# Reading a minibinder interface on a CBS domain protein, swap by swap

The target, a CBS domain-containing protein from Actinomycetes: MSVYGLDLGHATTVEAEHWLADLPSVPGLVACTHLVHHGRRRVVITLAAPAGLDTVGLPYRADQPTGEDGATRTAADDHAAGRAGRAVIYPGVERLVGVLSVADLLAASAIGRVKLIGGVDPTVAPDTLIDTRDFVRPQWMDGELTLVATPAPAGRIAPFEVPNPTPCCGGSH

The starting design, a helical minibinder of 63 residues: SIEEIIEYLKEDEDVKELLDKLDIMIERGYKNPVLDEQAKKLGVSKKDYVKALEKYKERVRGQ

Folding the sequences together gives this model.
Amino acid sequence: MSVYGLDLGHATTVEAEHWLADLPSVPGLVACTHLVHHGRRRVVITLAAPAGLDTVGLPYRADQPTGEDGATRTAADDHAAGRAGRAVIYPGVERLVGVLSVADLLAASAIGRVKLIGGVDPTVAPDTLIDTRDFVRPQWMDGELTLVATPAPAGRIAPFEVPNPTPCCGGSH
Amino acid sequence: SIEEIIEYLKEDEDVKELLDKLDIMIERGYKNPVLDEQAKKLGVSKKDYVKALEKYKERVRGQ
């Protein structure tokens, strides 16, 4: 599967996600963000689809690197190998709302596994409930899209990454 | 100590894979309760845990 990399100069993942939100629908698209920590700090995007990508309508040709240090090529290689990439668009993402079991989340989407962090027992049962918070951003790990989750109230789990900042004092009563 | 926490972080491969997600949440101003639980589990202050985590990120990223 060919992976296309884009460096559009985004400073934050929010900017990159806004750009991704305007893409036309592509069957099977997996679109990821990648933080670049060397050179100018920025976010690059990778795009891949099983039938390939039609680059018509993209602001830059996806096969042309735009970064000075090869960061776009590195991100594309990482996505292609399943080593890295934070997935924003992927098959089934629109179904991942409300509270779902792990089994339902895996069946409804391209997410291949749920990985529990911060609990005593890393085991995740298929009937464990996930409070998605309507914001599910898995990442490529070990060749598959992996949702990293943490323990949540009422015996549930929830995605490690949350959509909005929670102020330290925002837990007002 | 900070170096003792860093040695613990080196042994936890999950932390290495989450460093970018942590940066994203810090960038957004998020206070992650997992950091509180991790510091409590190790018996250290959250301040020391965060300091150790920042040093660990510098070492892993070569900065």

The binder lays its second helix across target strands carrying Lys115, Ile117, Gln139 and Val148, and against target loops carrying Thr13, His37, Phe160 and Glu161. Every structure and ranking here comes from computation, and no statement about binding rests on an experiment.

Each variant is built on the best design so far, called the template, and compared with it. Swaps always refer to binder residues.

## Along helix 2 and into helix 3

Q: What does Glu17Ile/Ile24Val do in helix 2?

A: It ranks about level with the template, which stays. Glu17 forms a salt bridge with the target's Lys115, whereas isoleucine rests against Lys115, Ile117 and Val148. The pose shifts, and position 24 leaves target Thr13 and Leu35 for Glu161. New nonpolar contact may offset the lost charge pairing.

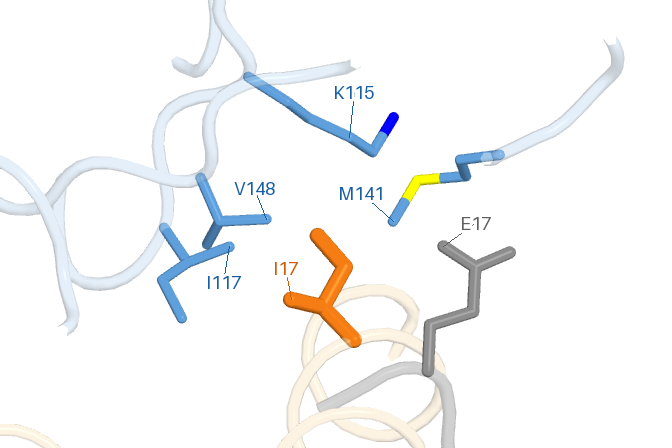
Glu17Ile, with the old side chain in gray, the new one in orange, and target Lys115, Ile117, Met141 and Val148 in blue. Here and below, any dashes link polar atoms that lie close in one sampled model; only those that persist from model to model count as bonds in the text.

Q: How does Asp20Arg/Arg28Ile fare?

A: It ranks lower, and the binder cannot be placed reliably. In the template, Asp20 hydrogen-bonds to target His37, while Arg28 pairs with target Glu161 and bonds to the backbone of Val162. An isoleucine side chain can do neither of Arg28's jobs, though either swap could be responsible.

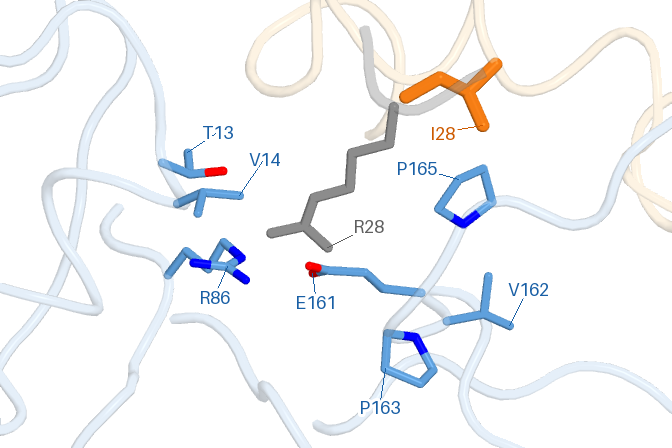
Arg28Ile laid onto the template's pose, near target Arg86, Glu161 and Val162.

Q: What about Asp23Ala alone?

A: This variant comes out behind in the prediction, with an uncertain pose. Asp23 only grazes the target's Leu35 and His37 in this template, so its contacts do not explain the drop.

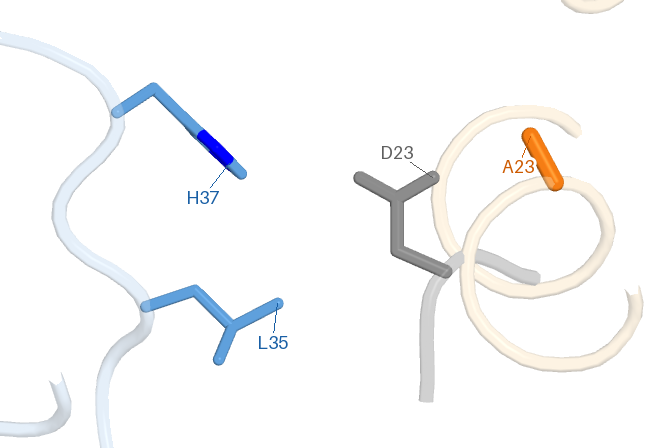
Asp23Ala laid onto the template's pose, beside target Leu35 and His37.

Q: What happens with Met25Leu/Glu37Arg, in helices 2 and 3?

A: It ranks far higher and becomes the template. Met25 touches target Phe160 and Glu161, while leucine, also hydrophobic but less flexible, keeps just Phe160. Glu37 has no consistent partner, and arginine brushes target Gly118, Thr150 and Pro151.

The pose also moves. The binder's Asp14 trades its salt bridge with target Lys115 for a hydrogen bond to the Gly118 backbone. Binder Glu17 reaches Ile117 but leaves Gln139 and Met141, and binder Lys21 reaches Val148. A better overall seating may explain the gain, which cannot be assigned to either swap alone.

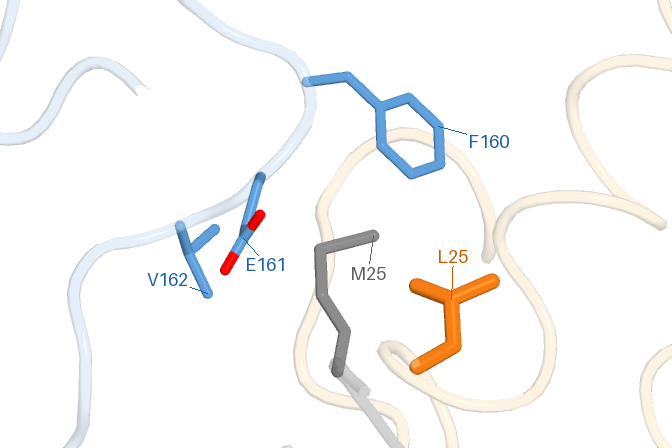
Met25Leu beside target Phe160, Glu161 and Val162.

## Around the target's Phe160

Q: Does Lys21Asn change the ranking?

A: The two designs come out about even, and the template keeps lysine. Asparagine preserves the hydrogen bond to target Gln139 and the contact with Phe160, giving up Val148. A positive charge appears dispensable at this point on helix 2.

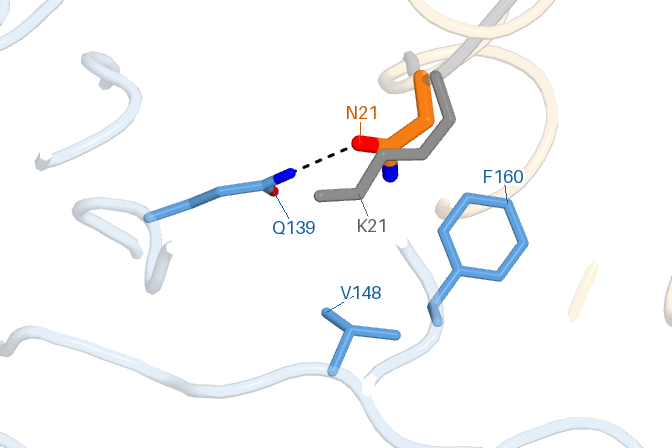
Lys21Asn with target Gln139, Val148 and Phe160.

Q: How does Leu25Lys compare?

A: It is far inferior by the score, and no dependable pose emerges. Leu25 lies against the target's Phe160. An aromatic side chain makes a good neighbor for leucine, and burying a charged group there probably costs too much in lost contact with water.

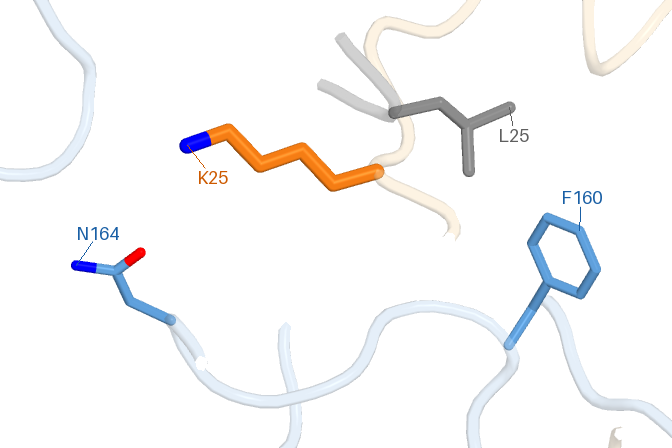
Leu25Lys near target Phe160 and Asn164.

Q: And Leu25Ile/Arg37Trp?

A: The pair ranks far lower, with the binder's placement unresolved. Isoleucine is hydrophobic but branches closer to the backbone than leucine, which may spoil the fit against target Phe160. Alternatively, tryptophan may be too bulky where Arg37 skims target Thr150 and Pro151.

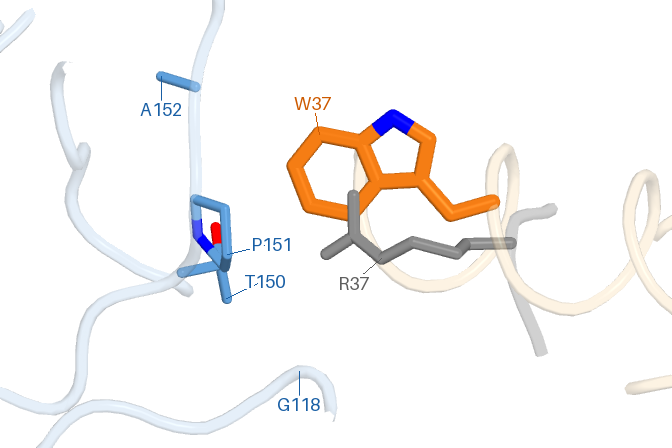
Arg37Trp beside target Gly118, Thr150, Pro151 and Ala152.

## Helix 2 and the target's Thr13 and Glu161

Q: Where does Leu18Met/Glu27His land?

A: Far behind the template, without a trustworthy predicted pose. Leu18 touches target Phe160, and Glu27 hydrogen-bonds to target Thr13 and the backbone of Thr13 and Val14. A carboxylate suits such a spot at the start of a helix, where backbone NH groups are exposed. Histidine may substitute poorly, but its effect is not separated from methionine's.

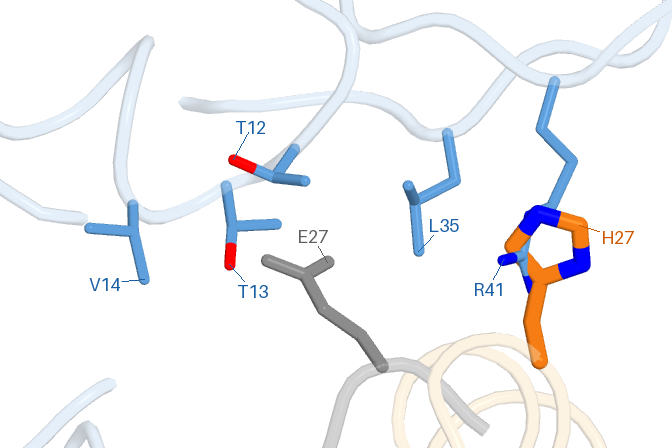
Glu27His laid onto the template's pose, near target Thr12, Thr13 and Val14.

Q: What comes of Arg28His/Gln63Thr?

A: It ranks lower. Arg28 makes a salt bridge with target Glu161 and hydrogen bonds to Thr13 and Asn164, while the shorter, mostly neutral histidine merely leans on Glu161 and Pro165. Gln63, at the binder's tail, hardly reaches target His37, and threonine finds no lasting partner. That makes position 28 the likelier cause.

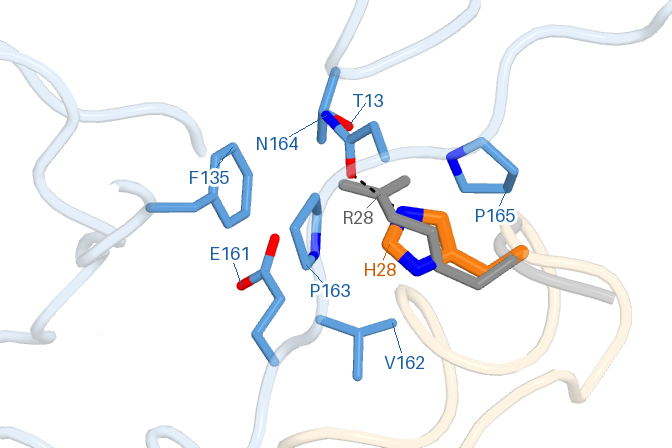
Arg28His among target Thr13, Glu161, Val162, Asn164 and Pro165.

Q: What is the effect of Glu17Leu/Glu27Asn?

A: The variant falls far behind in the prediction and has no well-defined pose. Leucine cannot form Glu17's salt bridge with target Lys115, and asparagine may be too short for Glu27's bonds to target Thr13 and Val14. An earlier variant tolerates isoleucine at 17, which points tentatively to position 27.

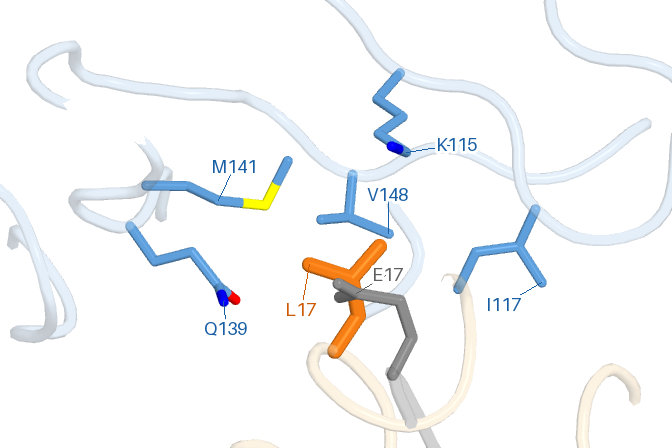
Glu17Leu with target Lys115, Ile117, Gln139 and Val148.

Q: How does Glu27Pro do by itself?

A: By the score it is far inferior, and its position on the target is unclear. Proline removes the carboxylate that engages target Thr13 and Val14. It also lacks the backbone NH a helix relies on, so distortion of helix 2 may add to the loss.

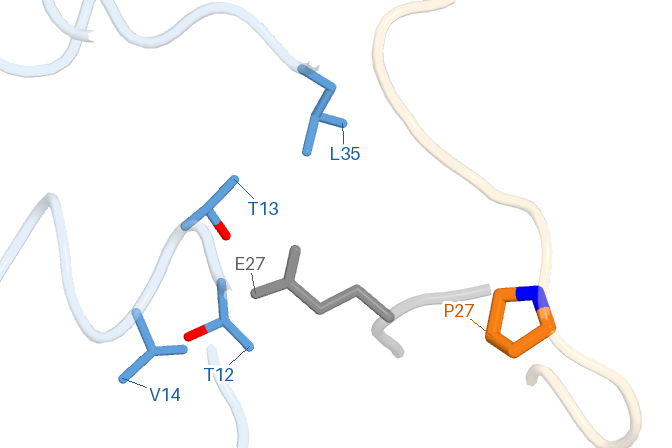
Glu27Pro laid onto the template's pose, by target Thr12, Thr13, Val14 and Leu35.

Q: What about Ile26Asp, one residue over?

A: It ranks far lower, and the prediction settles on no firm pose. Ile26 has only marginal contact with target Arg41, too little to explain this. Aspartate is a poor helix former and replaces a hydrophobic side chain, so the binder's own fold may suffer.

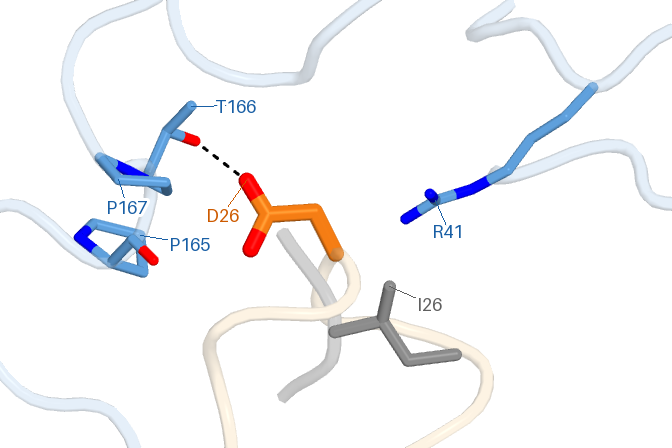
Ile26Asp near target Arg41, Pro165, Thr166 and Pro167.

## Helix 3 and the loop before it

Q: What does Gln38Lys do in helix 3?

A: It comes out ahead and becomes the template, joining Leu25 and Arg37. Neither glutamine nor lysine holds a contact with the target, so any effect is presumably indirect. Elsewhere, binder Glu17 gains a hydrogen bond to target Gln139 and contact with Val148, and binder Asn32 meets Phe160. Binder Arg28 loses its bond to Thr13.

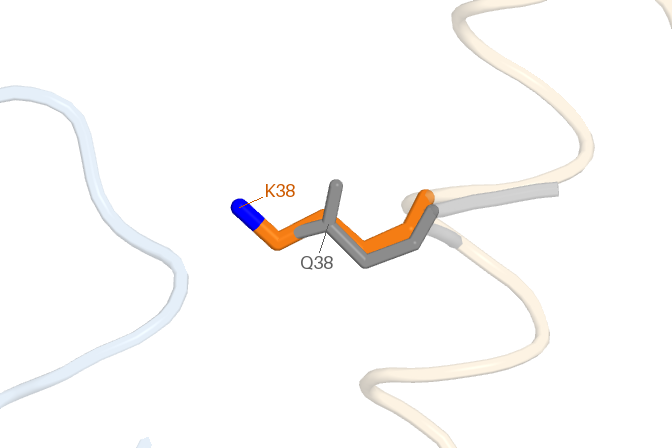
Gln38Lys, with no target residue close enough to be drawn.

Q: How does Asn32Phe/Val34Leu rank?

A: Far lower, with no reliable placement. In the binder's loop, Asn32 touches target Phe160 and hydrogen-bonds to its backbone, while Val34 sits against Thr150 and Phe160. Phenylalanine has no side-chain group for such a bond, and both swaps add bulk where there may be little room.

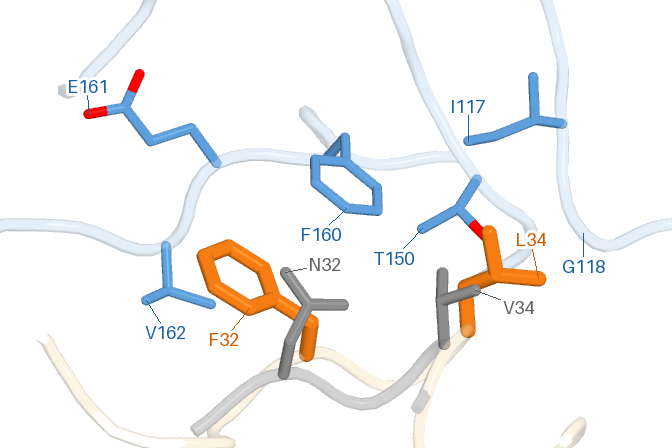
Asn32Phe/Val34Leu laid onto the template's pose, near target Ile117, Thr150 and Phe160.

## Helix 2 over the target's strands

Q: What follows from Leu18Phe/Lys21Arg?

A: It comes out far behind. Both template residues touch target Phe160, and neither replacement does. Phe18 instead contacts target Ile117, Met141 and Val148, while Arg21 keeps the Gln139 bond and adds bonds to the backbone of Arg83 and Trp140. Binder Glu17 loses Gln139 and Val148, and binder Glu27 loses its bond to Val14. The new contacts apparently do not make up for those surrendered.

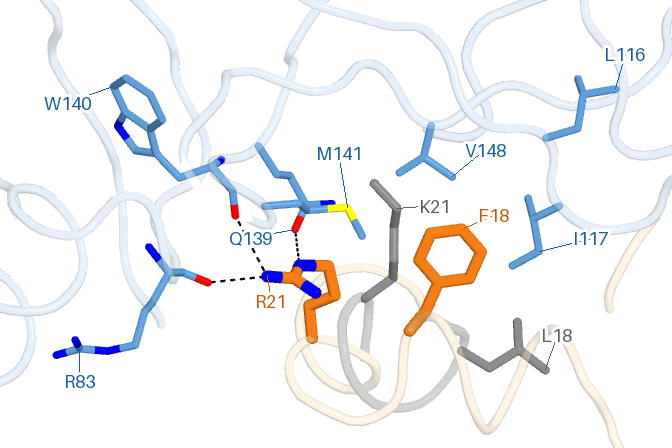
Leu18Phe/Lys21Arg with the old binder laid onto the new pose, near target Arg83, Ile117, Gln139, Trp140 and Met141.

Q: How does Asp14Glu compare with the template?

A: It is inferior by the score. Both acids touch target Ile117, but aspartate hydrogen-bonds to the Gly118 backbone, whereas glutamate only rests against that residue. Binder Glu17 also loses its bond to Gln139. With charge unchanged, side-chain length is the likely issue.

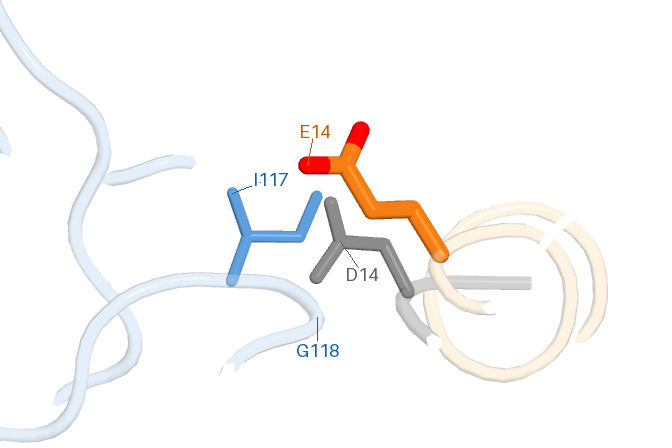
Asp14Glu beside target Ile117 and Gly118.

Q: What happens with Glu17Ser?

A: It ranks lower, so glutamate stays. Serine still touches target Ile117, but it reduces the Lys115 salt bridge to a hydrogen bond and misses Gln139 and Val148. The tolerated isoleucine variant does reach Val148, so lost reach may matter as much as lost charge.

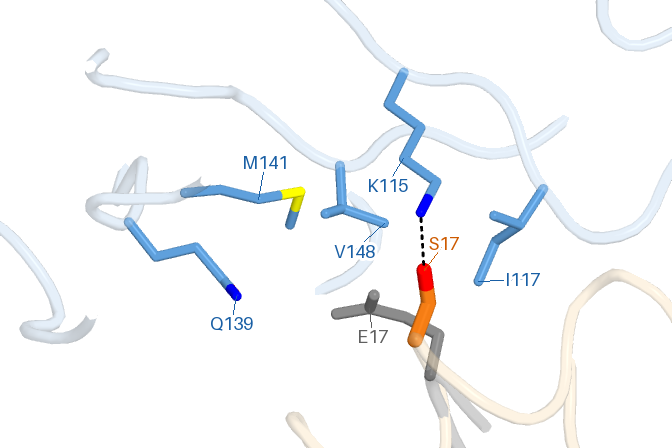
Glu17Ser with target Lys115, Ile117, Gln139 and Val148.

## The whole interface

The best design carries Met25Leu/Glu37Arg/Gln38Lys. It ranks far higher than the start, and its interface is predicted with confidence.

Its sequence: SIEEIIEYLKEDEDVKELLDKLDILIERGYKNPVLDRKAKKLGVSKKDYVKALEKYKERVRGQ

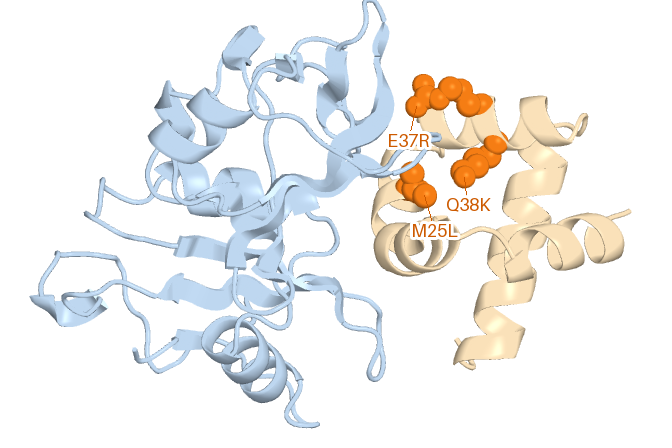
The final complex, with the target in pale blue, the binder in pale orange and the side chains that differ from the start as orange spheres.

The predictions favor a binder that surrounds the target's Phe160 with moderately sized hydrophobic side chains: Leu18, Leu25 and Val34. Beside them, Asn32 bonds to the target backbone, and either lysine or asparagine at 21 can bond to target Gln139.

Around that center, they favor polar groups of suitable length. These are a short acid at 14 for the target's Gly118, a glutamate at 17 spanning Lys115, Gln139 and Val148, an aspartate at 23 near His37 and Arg41, a glutamate at 27 for Thr13 and Val14, and an arginine at 28 for Glu161. On helix 3, the favored design has Arg37 bonding to target Thr150 and Pro151, plus Lys38 off the interface.

The predictions argue against lysine at 25, aspartate at 26, proline at 27, a longer acid at 14, serine at 17 and alanine at 23. Extra bulk at 18, 21, 32 and 34 also looks unfavorable, although that evidence comes only from paired swaps.